Designing a minibinder against an Actinomycetes oxidoreductase

The target was an oxidoreductase molybdopterin-binding domain-containing protein from Actinomycetes, or possibly one domain of it. The site comprised its N-terminal loop, a short helix with flanking loops, and a strand and loop further along the chain.

Target sequence: MLGEQTGTLQPAEGALIRLGGDVHSPRELSASDLWSLSRHECEVEFSCRKRGPRRHRFTGPLLLDVAHLAEPAFVPGERKDRLRYLISIRARDGHRVVLSWAEIDPEFANIPVLLGLTRDGDALDAEGPQLVVPGDVCGARHVSGVADVRIRSDSGD

Starting sequence of the 66-residue binder: NIVDYIKSKIKKFPKDSQFFKIKLDKDSDDPKKMLYLDIITDKKGRIKKINIYYDDKRYSLEFTYQ

Computed backbone of the complex, before any changes:
Amino acid sequence: MLGEQTGTLQPAEGALIRLGGDVHSPRELSASDLWSLSRHECEVEFSCRKRGPRRHRFTGPLLLDVAHLAEPAFVPGERKDRLRYLISIRARDGHRVVLSWAEIDPEFANIPVLLGLTRDGDALDAEGPQLVVPGDVCGARHVSGVADVRIRSDSGD
Amino acid sequence: NIVDYIKSKIKKFPKDSQFFKIKLDKDSDDPKKMLYLDIITDKKGRIKKINIYYDDKRYSLEFTYQ
């Protein structure tokens, strides 16, 4: 039986993510762009000394699907070209982490890294999206407030 | 009013589903012309909260039970 209903209005602020790098279609992604992607769910547990274990359930698109919106500039027909690509994720506060493309690619490690839009059922509109890296022992790569995603070829100098 | 629209449709949503994408303009694939629903249930499976996203805005419906 449905009980009492109440509603609130909270606007999502502007563009959430700049997506660029060595890509054919650099762009800025809004909340609607991110919600338009297939949604995935992941439960992770953070094991950090200072706070003890913390468990959270995130939902959001795969980082892979977000990155493909920019059309990474891989050489067509050359599967190994992707092995030299990196994904740099930068937060609003300047914190930055790097992943290899192979970590998230279905032909390689296929780790279901998310760009989390909700945490424990709460929307992350004000904080910004959170990077979720399942399987990490320490939560240091679960960057909050993601603002910039850059997909870059790493030339081997 | 998008909130009133959702209130009128709540009984039609499958109870097991947590996320819905609804196309409001049949002739458009514009993400801003779609309605996204994120349904959160309590431990008894009753709807606790619905987050409604439209045109880059979020609305929340919260439900309380006696």
């Amino acid at each position: 039986m449905l009980g009492e209903q109440t509603g609130t209005l909270q606007p999502a602020e502007g563009a959430l993510i700049r997506l660029g790098g060595d890509v054919h279609s650099p762009r800025e992604l809004s909340a609607s762009d991110l919600w338009s992607l297939s949604r995935h769910e992941c439960e992770v547990e953070f094991s950090c000394r200072k706070r003890g274990p913390r468990r959270h359930r995130f939902t959001g698109p795969l980082l892979l699907d977000v990155a493909h919106l920019a059309e990474p500039a891989f050489v067509p027909g050359e599967r190994k070209d992707r092995l030299r690509y990196l994904i740099s994720i930068r937060a609003r506060d300047g914190h930055r982490v790097v992943l290899s493309w192979a970590e998230i690619d279905p032909e390689f490690a296929n780790i279901p890294v998310l760009l989390g839009l909700t945490r424990d059922g709460d929307a992350l509109d004000a904080e910004g999206p959170q990077l979720v890296v399942p399987g990490d022992v320490c939560g240091a790569r679960h960057v909050s407030g993601v603002a910039d995603v850059r997909i870059r070829s790493d030339s081997g100098d | 009013n998008i909130v009133d629209y959702i209130k009128s449709k709540i009984k039609k949503f499958p109870k097991d589903s947590q996320f819905f994408k609804i196309k409001l303009d049949k002739d458009s694939d514009d993400p801003k012309k779609m309605l996204y629903l994120d349904i959160i249930t309590d431990k008894k499976g009753r709807i606790k909260k619905i987050n409604i996203y439209y045109d880059d805005k979020r609305y929340s419906l919260e439900f309380t039970y006696q």

All structures and all effects on binding described here came from computation, and none was measured. Each trial was made from the best design so far and compared with it, and every edit refers to the binder.

Trial 1. The edit p.Asp55Arg was expected to hurt. It reversed the charge of a binder loop residue. Neither the starting design nor the variant could be placed reliably on the target, so no contact explained the result.

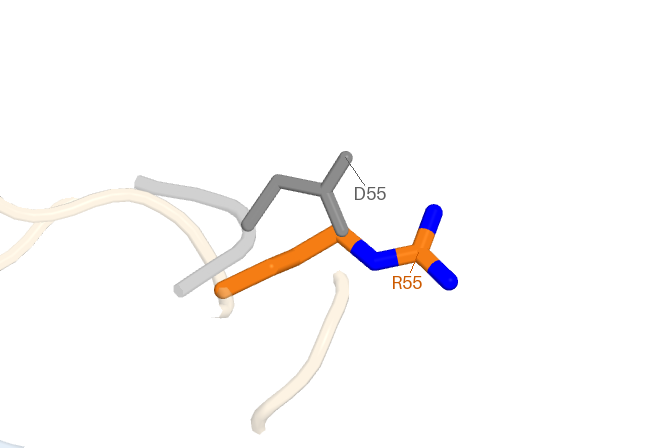
Close-up of p.Asp55Arg with the old binder laid onto the new pose, the old side chain gray and the new one orange; target residues, blue in other close-ups, are too distant to be drawn. Throughout, dashed lines are the polar contacts of just the one model drawn; the text goes by what most predictions agree on, which may be fewer bonds.

Trial 2. Together, p.Pro31Gly, p.Asp38Val and p.Ser60Tyr were expected to hurt. They put a flexible residue in a loop, removed a charge from strand 2 and added a ring to strand 4. The binding pose remained uncertain, and their effects could not be separated.

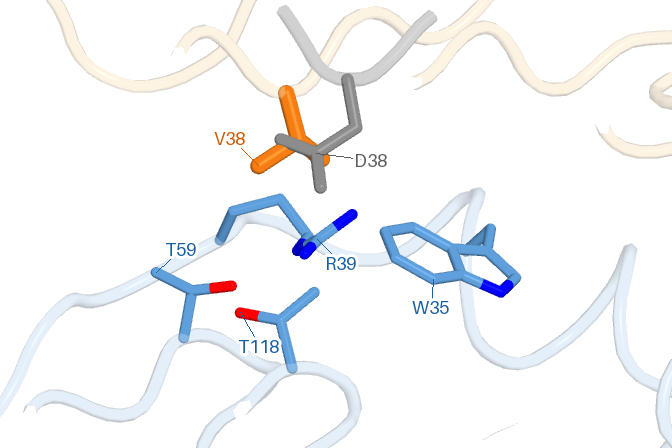
The edit p.Asp38Val, with target Trp35, Arg39, Thr59 and Thr118.

Trial 3. Combining p.Gln18Met, p.Asp56Asn and p.Phe63Met was expected to hurt. One loop residue became hydrophobic, another lost its charge, and strand 4 lost an aromatic ring. There was no dependable pose from which to read a cause.

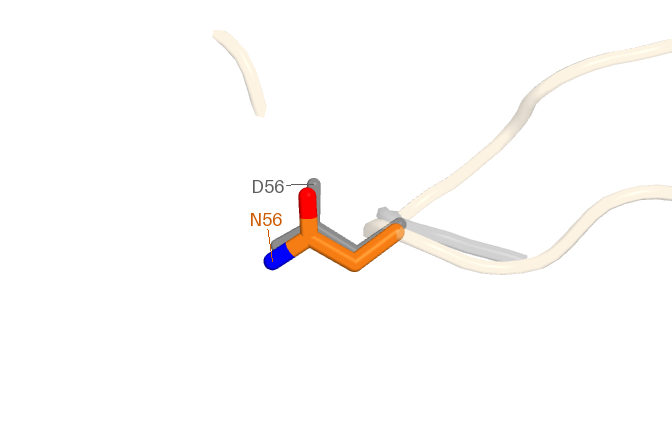
The edit p.Asp56Asn, with the old binder laid onto the new pose and no target residue near enough to draw.

Trial 4. The set p.Pro31Ala, p.Glu62Tyr and p.Thr64Val was expected to hurt. It removed a loop proline and made strand 4 and the following loop less polar, again without a settled position on the target.

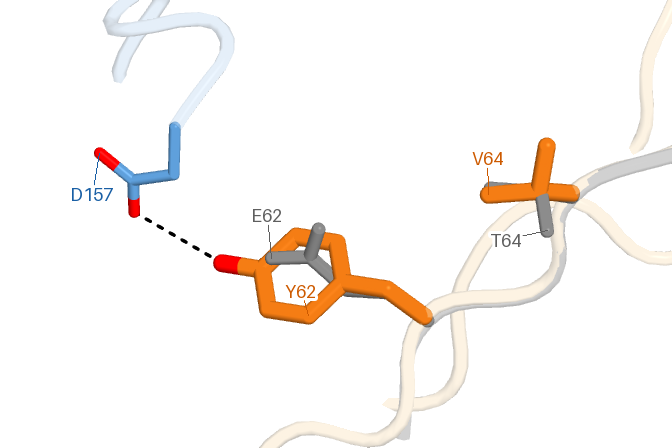
The edits p.Glu62Tyr and p.Thr64Val near target Asp157, with the old binder laid onto the new pose.

Trial 5. With p.Ile10Phe in the helix and p.Thr64Ser and p.Tyr65Glu in the C-terminal loop, little change was expected. The helix gained a ring and the tail traded one for a charge, but the pose stayed unresolved. The starting design was kept.

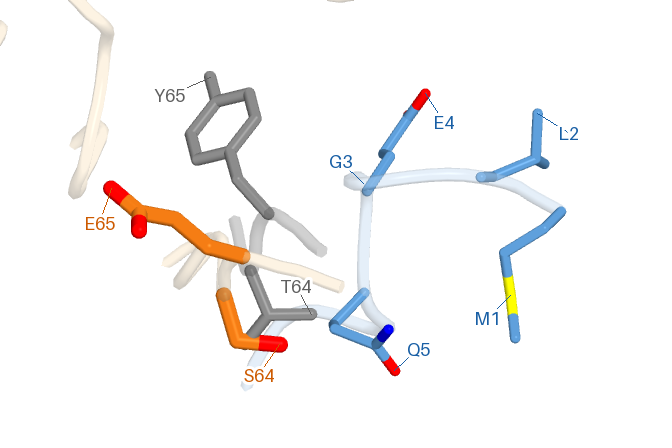
The edits p.Thr64Ser and p.Tyr65Glu beside target residues Met1 to Gln5.

Trial 6. On its own, p.Phe19Glu was expected to hurt. It replaced a hydrophobic ring on strand 1 with a carboxylate. Glutamate generally suits strands less well than phenylalanine, though there were no reliable contacts to point to a cause.

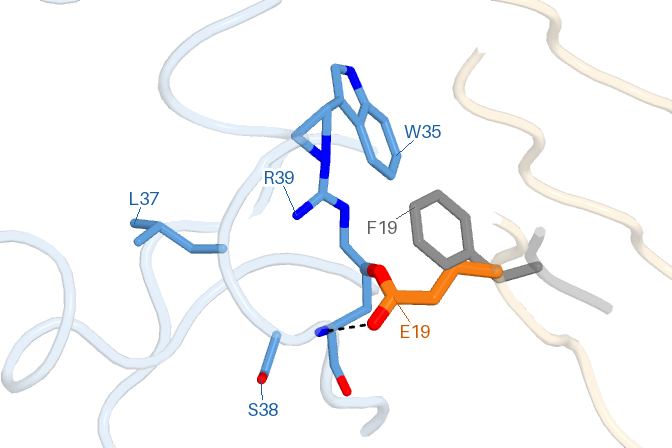
The edit p.Phe19Glu, with target Trp35, Leu37, Ser38 and Arg39.

Trial 7. The edits p.Ser17Asn, p.Tyr36Phe and p.Tyr53Ile were expected to help greatly, and the binder now took a well-defined pose. Binder Phe36 on strand 2 lay against target Ser32, Trp35 and Ser36, while binder Ile53 on strand 3 also met Trp35. Binder Asn17, in a loop, made no consistent contact. Replacing two tyrosines with wholly nonpolar side chains plausibly gave the target's indole ring a better surface to rest on, although this trial isolated none of the edits. All three were carried forward in the best design so far.

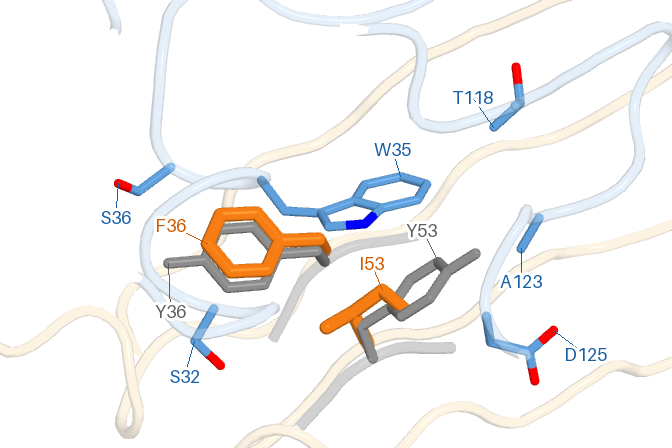
The edits p.Tyr36Phe and p.Tyr53Ile, with target Ser32, Trp35, Ser36, Thr118, Ala123 and Asp125.

Trial 8. The edit p.Phe19Trp was expected to hurt badly. Binder Phe19 had rested against target Trp35 and Arg39. Tryptophan kept both partners and also reached target Thr59 and Gly60. The larger ring may have fitted the space poorly, since a longer reach need not mean better packing.

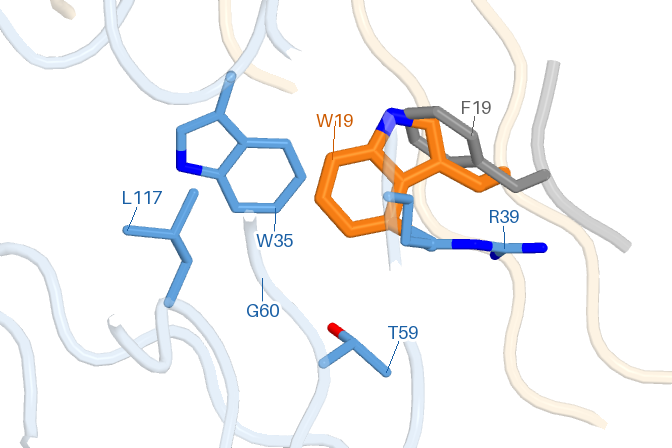
The edit p.Phe19Trp among target Trp35, Arg39, Thr59, Gly60 and Leu117.

Trial 9. Made together, p.Lys32Glu, p.Arg58Lys and p.Glu62Val were expected to hurt severely. Binder Lys32, in a loop, had only grazed target Ser32. On strand 4, binder Arg58 and Glu62 had formed backbone hydrogen bonds with target Gln10 and Thr6 respectively, and the arginine had also leaned on target Gln10 and Asp125. The variant had no reliable pose. Side chains can influence backbone pairing indirectly, but no single edit could be blamed.

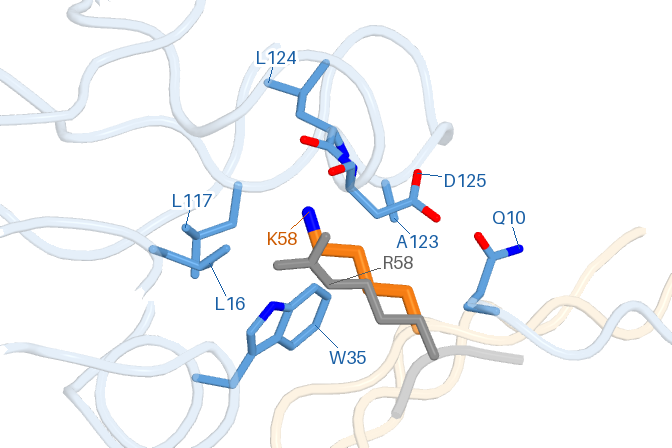
The edit p.Arg58Lys, with the variant laid onto the earlier pose near target Gln10, Trp35, Ala123 and Asp125.

Trial 10. The combination of p.Pro31Ser, p.Asp55His and p.Arg58Trp was expected to hurt. Binder Pro31 had sat against target Ser32, Asp33 and Ser36, whereas serine touched Ser32 and hydrogen-bonded to Asp33. Binder position 55 brushed target Ser32 both before and after. Binder Trp58 kept the backbone bond to target Gln10 and the contact with Asp125, but otherwise shifted its packing from Gln10 to target Trp35 and Ala123. A cost at one position could have masked a gain at another.

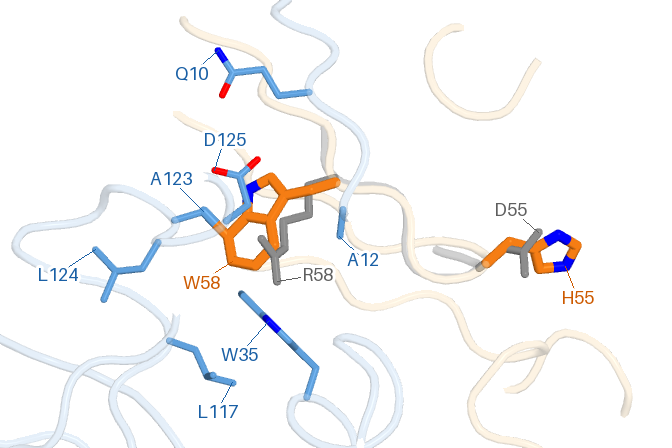
The edits p.Arg58Trp and p.Asp55His, with target Gln10, Ala12, Trp35, Ala123 and Asp125.

Trial 11. The single edit p.Pro31His was expected to hurt. Histidine retained proline's contacts with target Ser32, Asp33 and Ser36 and added hydrogen bonds to the last two, while binder Val3 gained contact with target Leu9. These gains did not explain the outcome. Proline's restraint on the loop may have been worth more than hydrogen bonds that must compete with water.

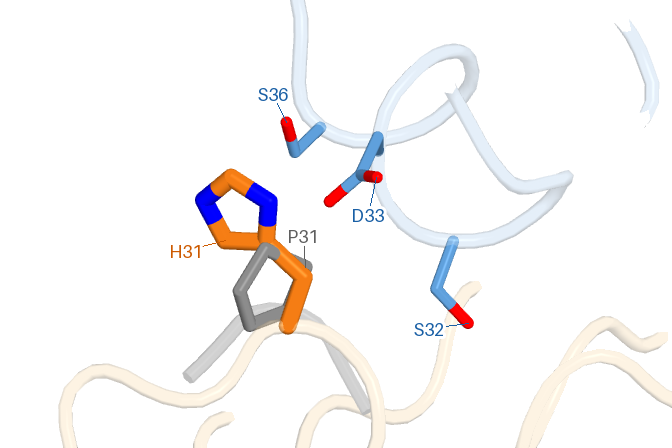
The edit p.Pro31His beside target Ser32, Asp33 and Ser36.

Trial 12. At the same position, p.Pro31Met was expected to hurt greatly. The proline had fitted against the target helix, but with methionine the binder could no longer be placed with confidence. Since both a polar and a nonpolar replacement fared worse, proline's compact, rigid ring was probably what mattered.

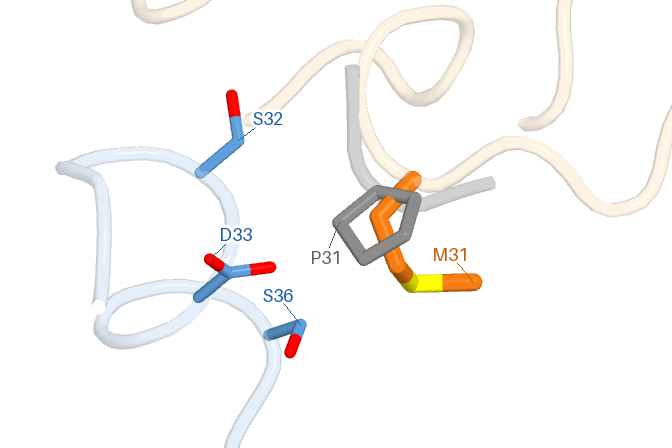
The edit p.Pro31Met beside target Ser32, Asp33 and Ser36.

Trial 13. On strand 2, p.Asp38Tyr was expected to hurt badly. Binder Asp38 had touched target Trp35 and formed a salt bridge with target Arg39, and the variant lacked a defined pose. A bulky, neutral tyrosine cannot supply that charge pair, which likely contributed.

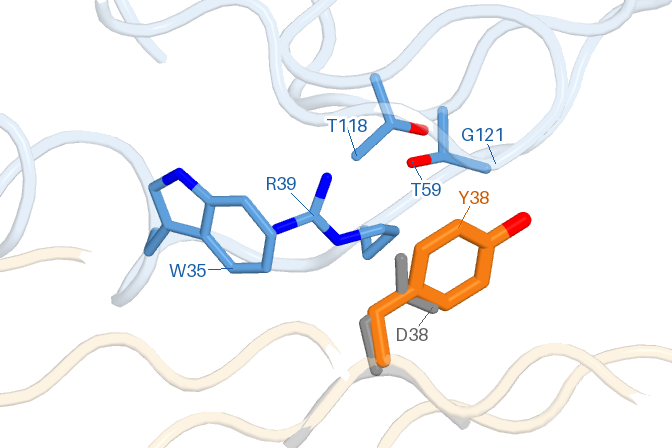
The edit p.Asp38Tyr, with target Trp35, Arg39, Thr59, Thr118 and Gly121.

Trial 14. The edits p.Tyr54Ser, p.Lys57Phe and p.Tyr65Met were expected to make little difference. Binder position 54 stayed at the fringe of the interface. Binder Phe57 met target Leu9 where lysine had skimmed target Ala12, and binder Met65 gave up tyrosine's contacts with target Leu2 and Gly3. Elsewhere, binder Lys32 and Asp55 gained hydrogen bonds to target Ser30, and Lys32 formed a salt bridge with target Asp33. Binder Pro31 lost its contact with Asp33, and binder Asp56 lost bonds to target Ser30 and Ser32. Gains and losses may have cancelled, and the edits were not kept.

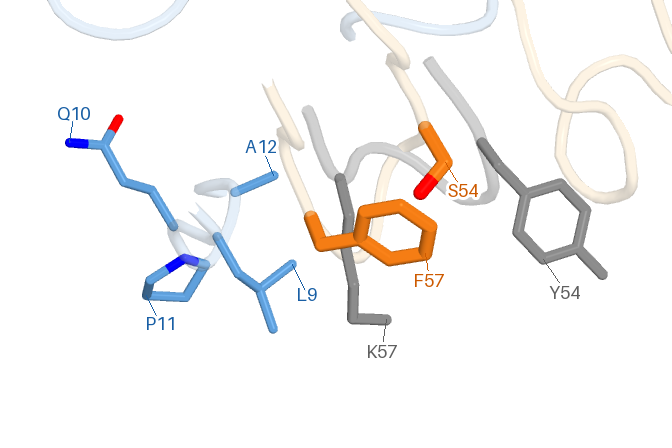
The edits p.Lys57Phe and p.Tyr54Ser along target residues Leu9 to Ala12.

Trial 15. The edit p.Asp38Arg was expected to hurt severely. It placed a positive charge where the binder's aspartate had paired with target Arg39, and no reliable pose remained. Repulsion was plausible, but neutral tyrosine had also fared badly, so loss of the small, acidic side chain was the simpler inference.

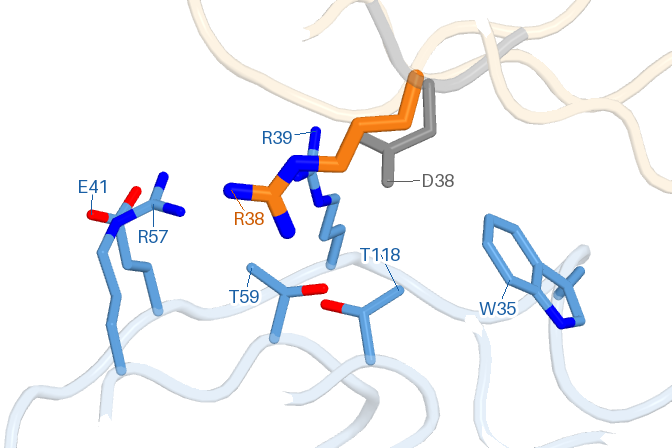
The edit p.Asp38Arg, with the variant laid onto the earlier pose near target Trp35, Arg39, Glu41 and Arg57.

Trial 16. In the binder's helix, p.Ile10Glu was expected neither to help nor to hurt. Isoleucine had made only glancing contact with target Leu2, whereas glutamate lay against it and hydrogen-bonded to its backbone. Binder Leu61 gained contact with target Gln5 and binder Tyr65 bonded to the backbone of target Gly3, but binder Arg58 stopped packing against target Gln10. Extra contacts with a possibly mobile chain end seemed to count for little, and Ile10 stayed.

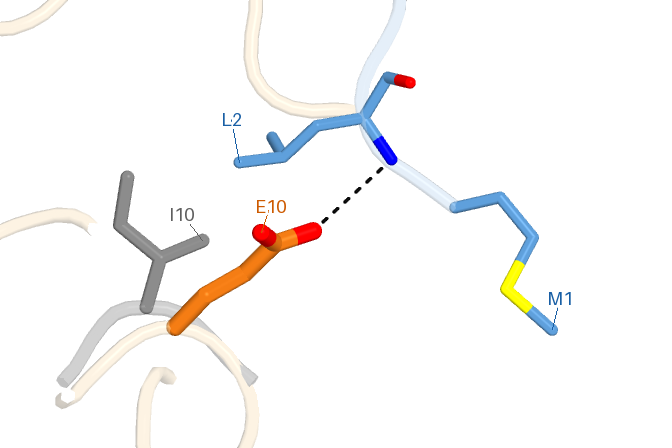
The edit p.Ile10Glu next to target Met1 and Leu2.

Trial 17. On strand 4, p.Arg58Tyr was expected to help greatly. Arginine had paired its backbone with target Gln10 and rested on Gln10 and Asp125. Tyrosine paired with target Ala12 instead, nestled among target Gly14, Ala31, Trp35, Ala123 and Asp125, and hydrogen-bonded to Trp35. The target loop appeared to shift register along the binder's strand. Binder Asp56 gained a backbone bond with target Gly14, binder Tyr59 moved from target Leu9 to Pro11, and binder Ser60 lost its backbone bond with target Thr8. Binder Phe36 also lost contact with target Ser32. A ring with a polar tip probably suited this junction of the site's three segments, filling the space between small residues while bonding to the tryptophan. This became the best design so far.

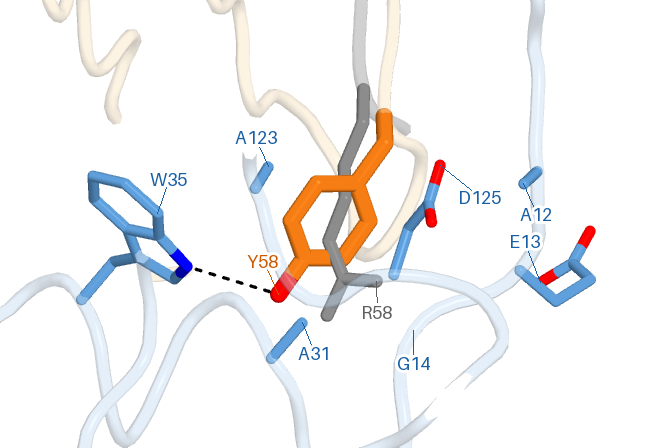
The edit p.Arg58Tyr among target Ala12, Gly14, Ala31, Trp35, Ala123 and Asp125.

Trial 18. The edit p.Phe19Gln was expected to hurt badly. Glutamine kept phenylalanine's contact with target Arg39 but lost that with Trp35. The salt bridge between binder Asp38 and target Arg39 also disappeared, although binder Phe36 regained target Ser32. The phenyl ring may have both covered the tryptophan and positioned the arginine. With tryptophan also disfavored here, size seemed to matter as well as hydrophobicity.

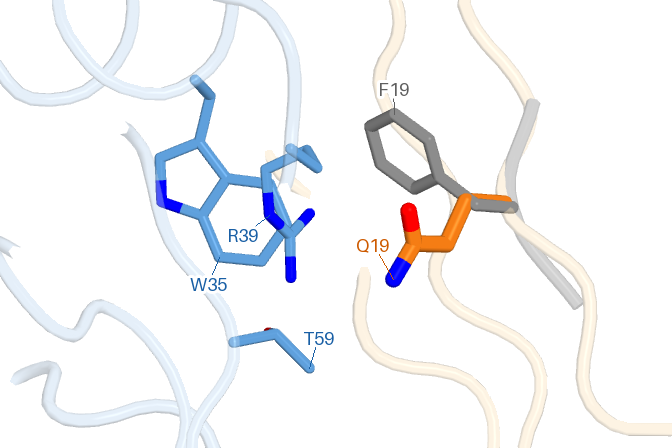
The edit p.Phe19Gln, with target Trp35, Arg39 and Thr59.

Trial 19. The edit p.Ile53Tyr, which restored the starting residue, was expected to hurt greatly. Isoleucine had pressed against target Trp35, and with tyrosine the pose became uncertain, perhaps because the longer side chain crowded that spot. This isolated one edit from trial 7 and indicated that Ile53 mattered in the current design, leaving the roles of the other two edits open.

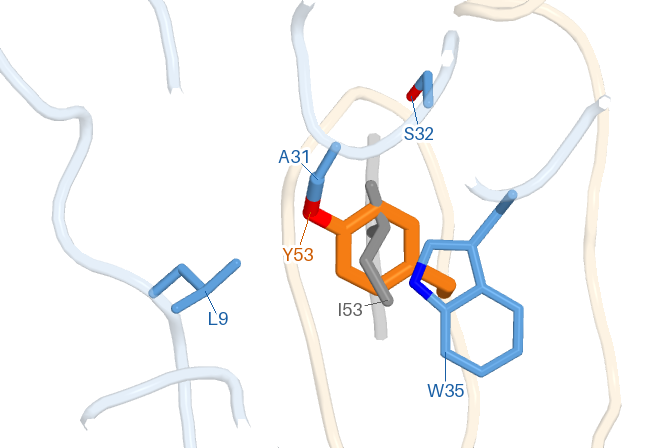
The edit p.Ile53Tyr, with target Leu9, Ala31, Ser32 and Trp35.

The best design overall came from trial 17. It carried p.Ser17Asn, p.Tyr36Phe, p.Tyr53Ile and p.Arg58Tyr, and was predicted to bind far better than the starting design.

Final sequence: NIVDYIKSKIKKFPKDNQFFKIKLDKDSDDPKKMLFLDIITDKKGRIKKINIIYDDKYYSLEFTYQ

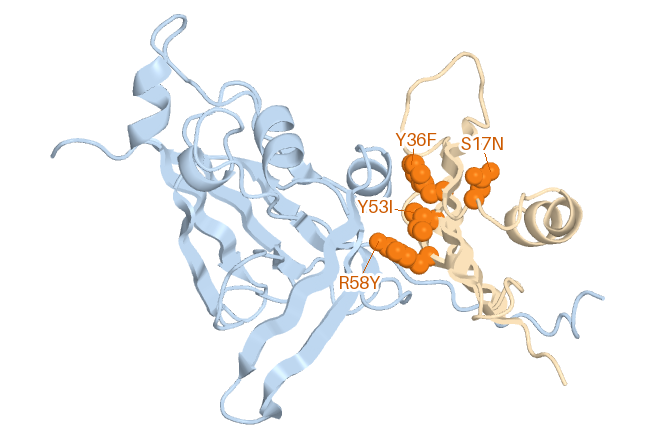
The whole final complex, with the target pale blue, the binder pale orange and the side chains that differ from the start shown as orange spheres.

The predictions favored a binder that surrounded target Trp35. The preferred binder residues were phenylalanine at 19, a compact aliphatic isoleucine at 53, a hydrogen-bonding tyrosine at 58, and a small acid at 38 to pair with target Arg39. Binder Phe36 added to this surface, though it was never tested alone, and a rigid proline at 31 suited the contact with the target helix. Backbone bonds from binder Asp56, Tyr58 and Thr64 to target Gly14, Ala12 and Glu4 held the target's N-terminal loop alongside the binder's sheet.

The predictions disfavored a larger or polar residue at binder position 19, replacement of the proline at 31, a bulky neutral or positive residue at 38, and tyrosine at 53. Edits at 10 and, as a group, at 54, 57 and 65 were tolerated without benefit. Matching shape and charge around target Trp35 and Arg39 was favored over simply adding contacts.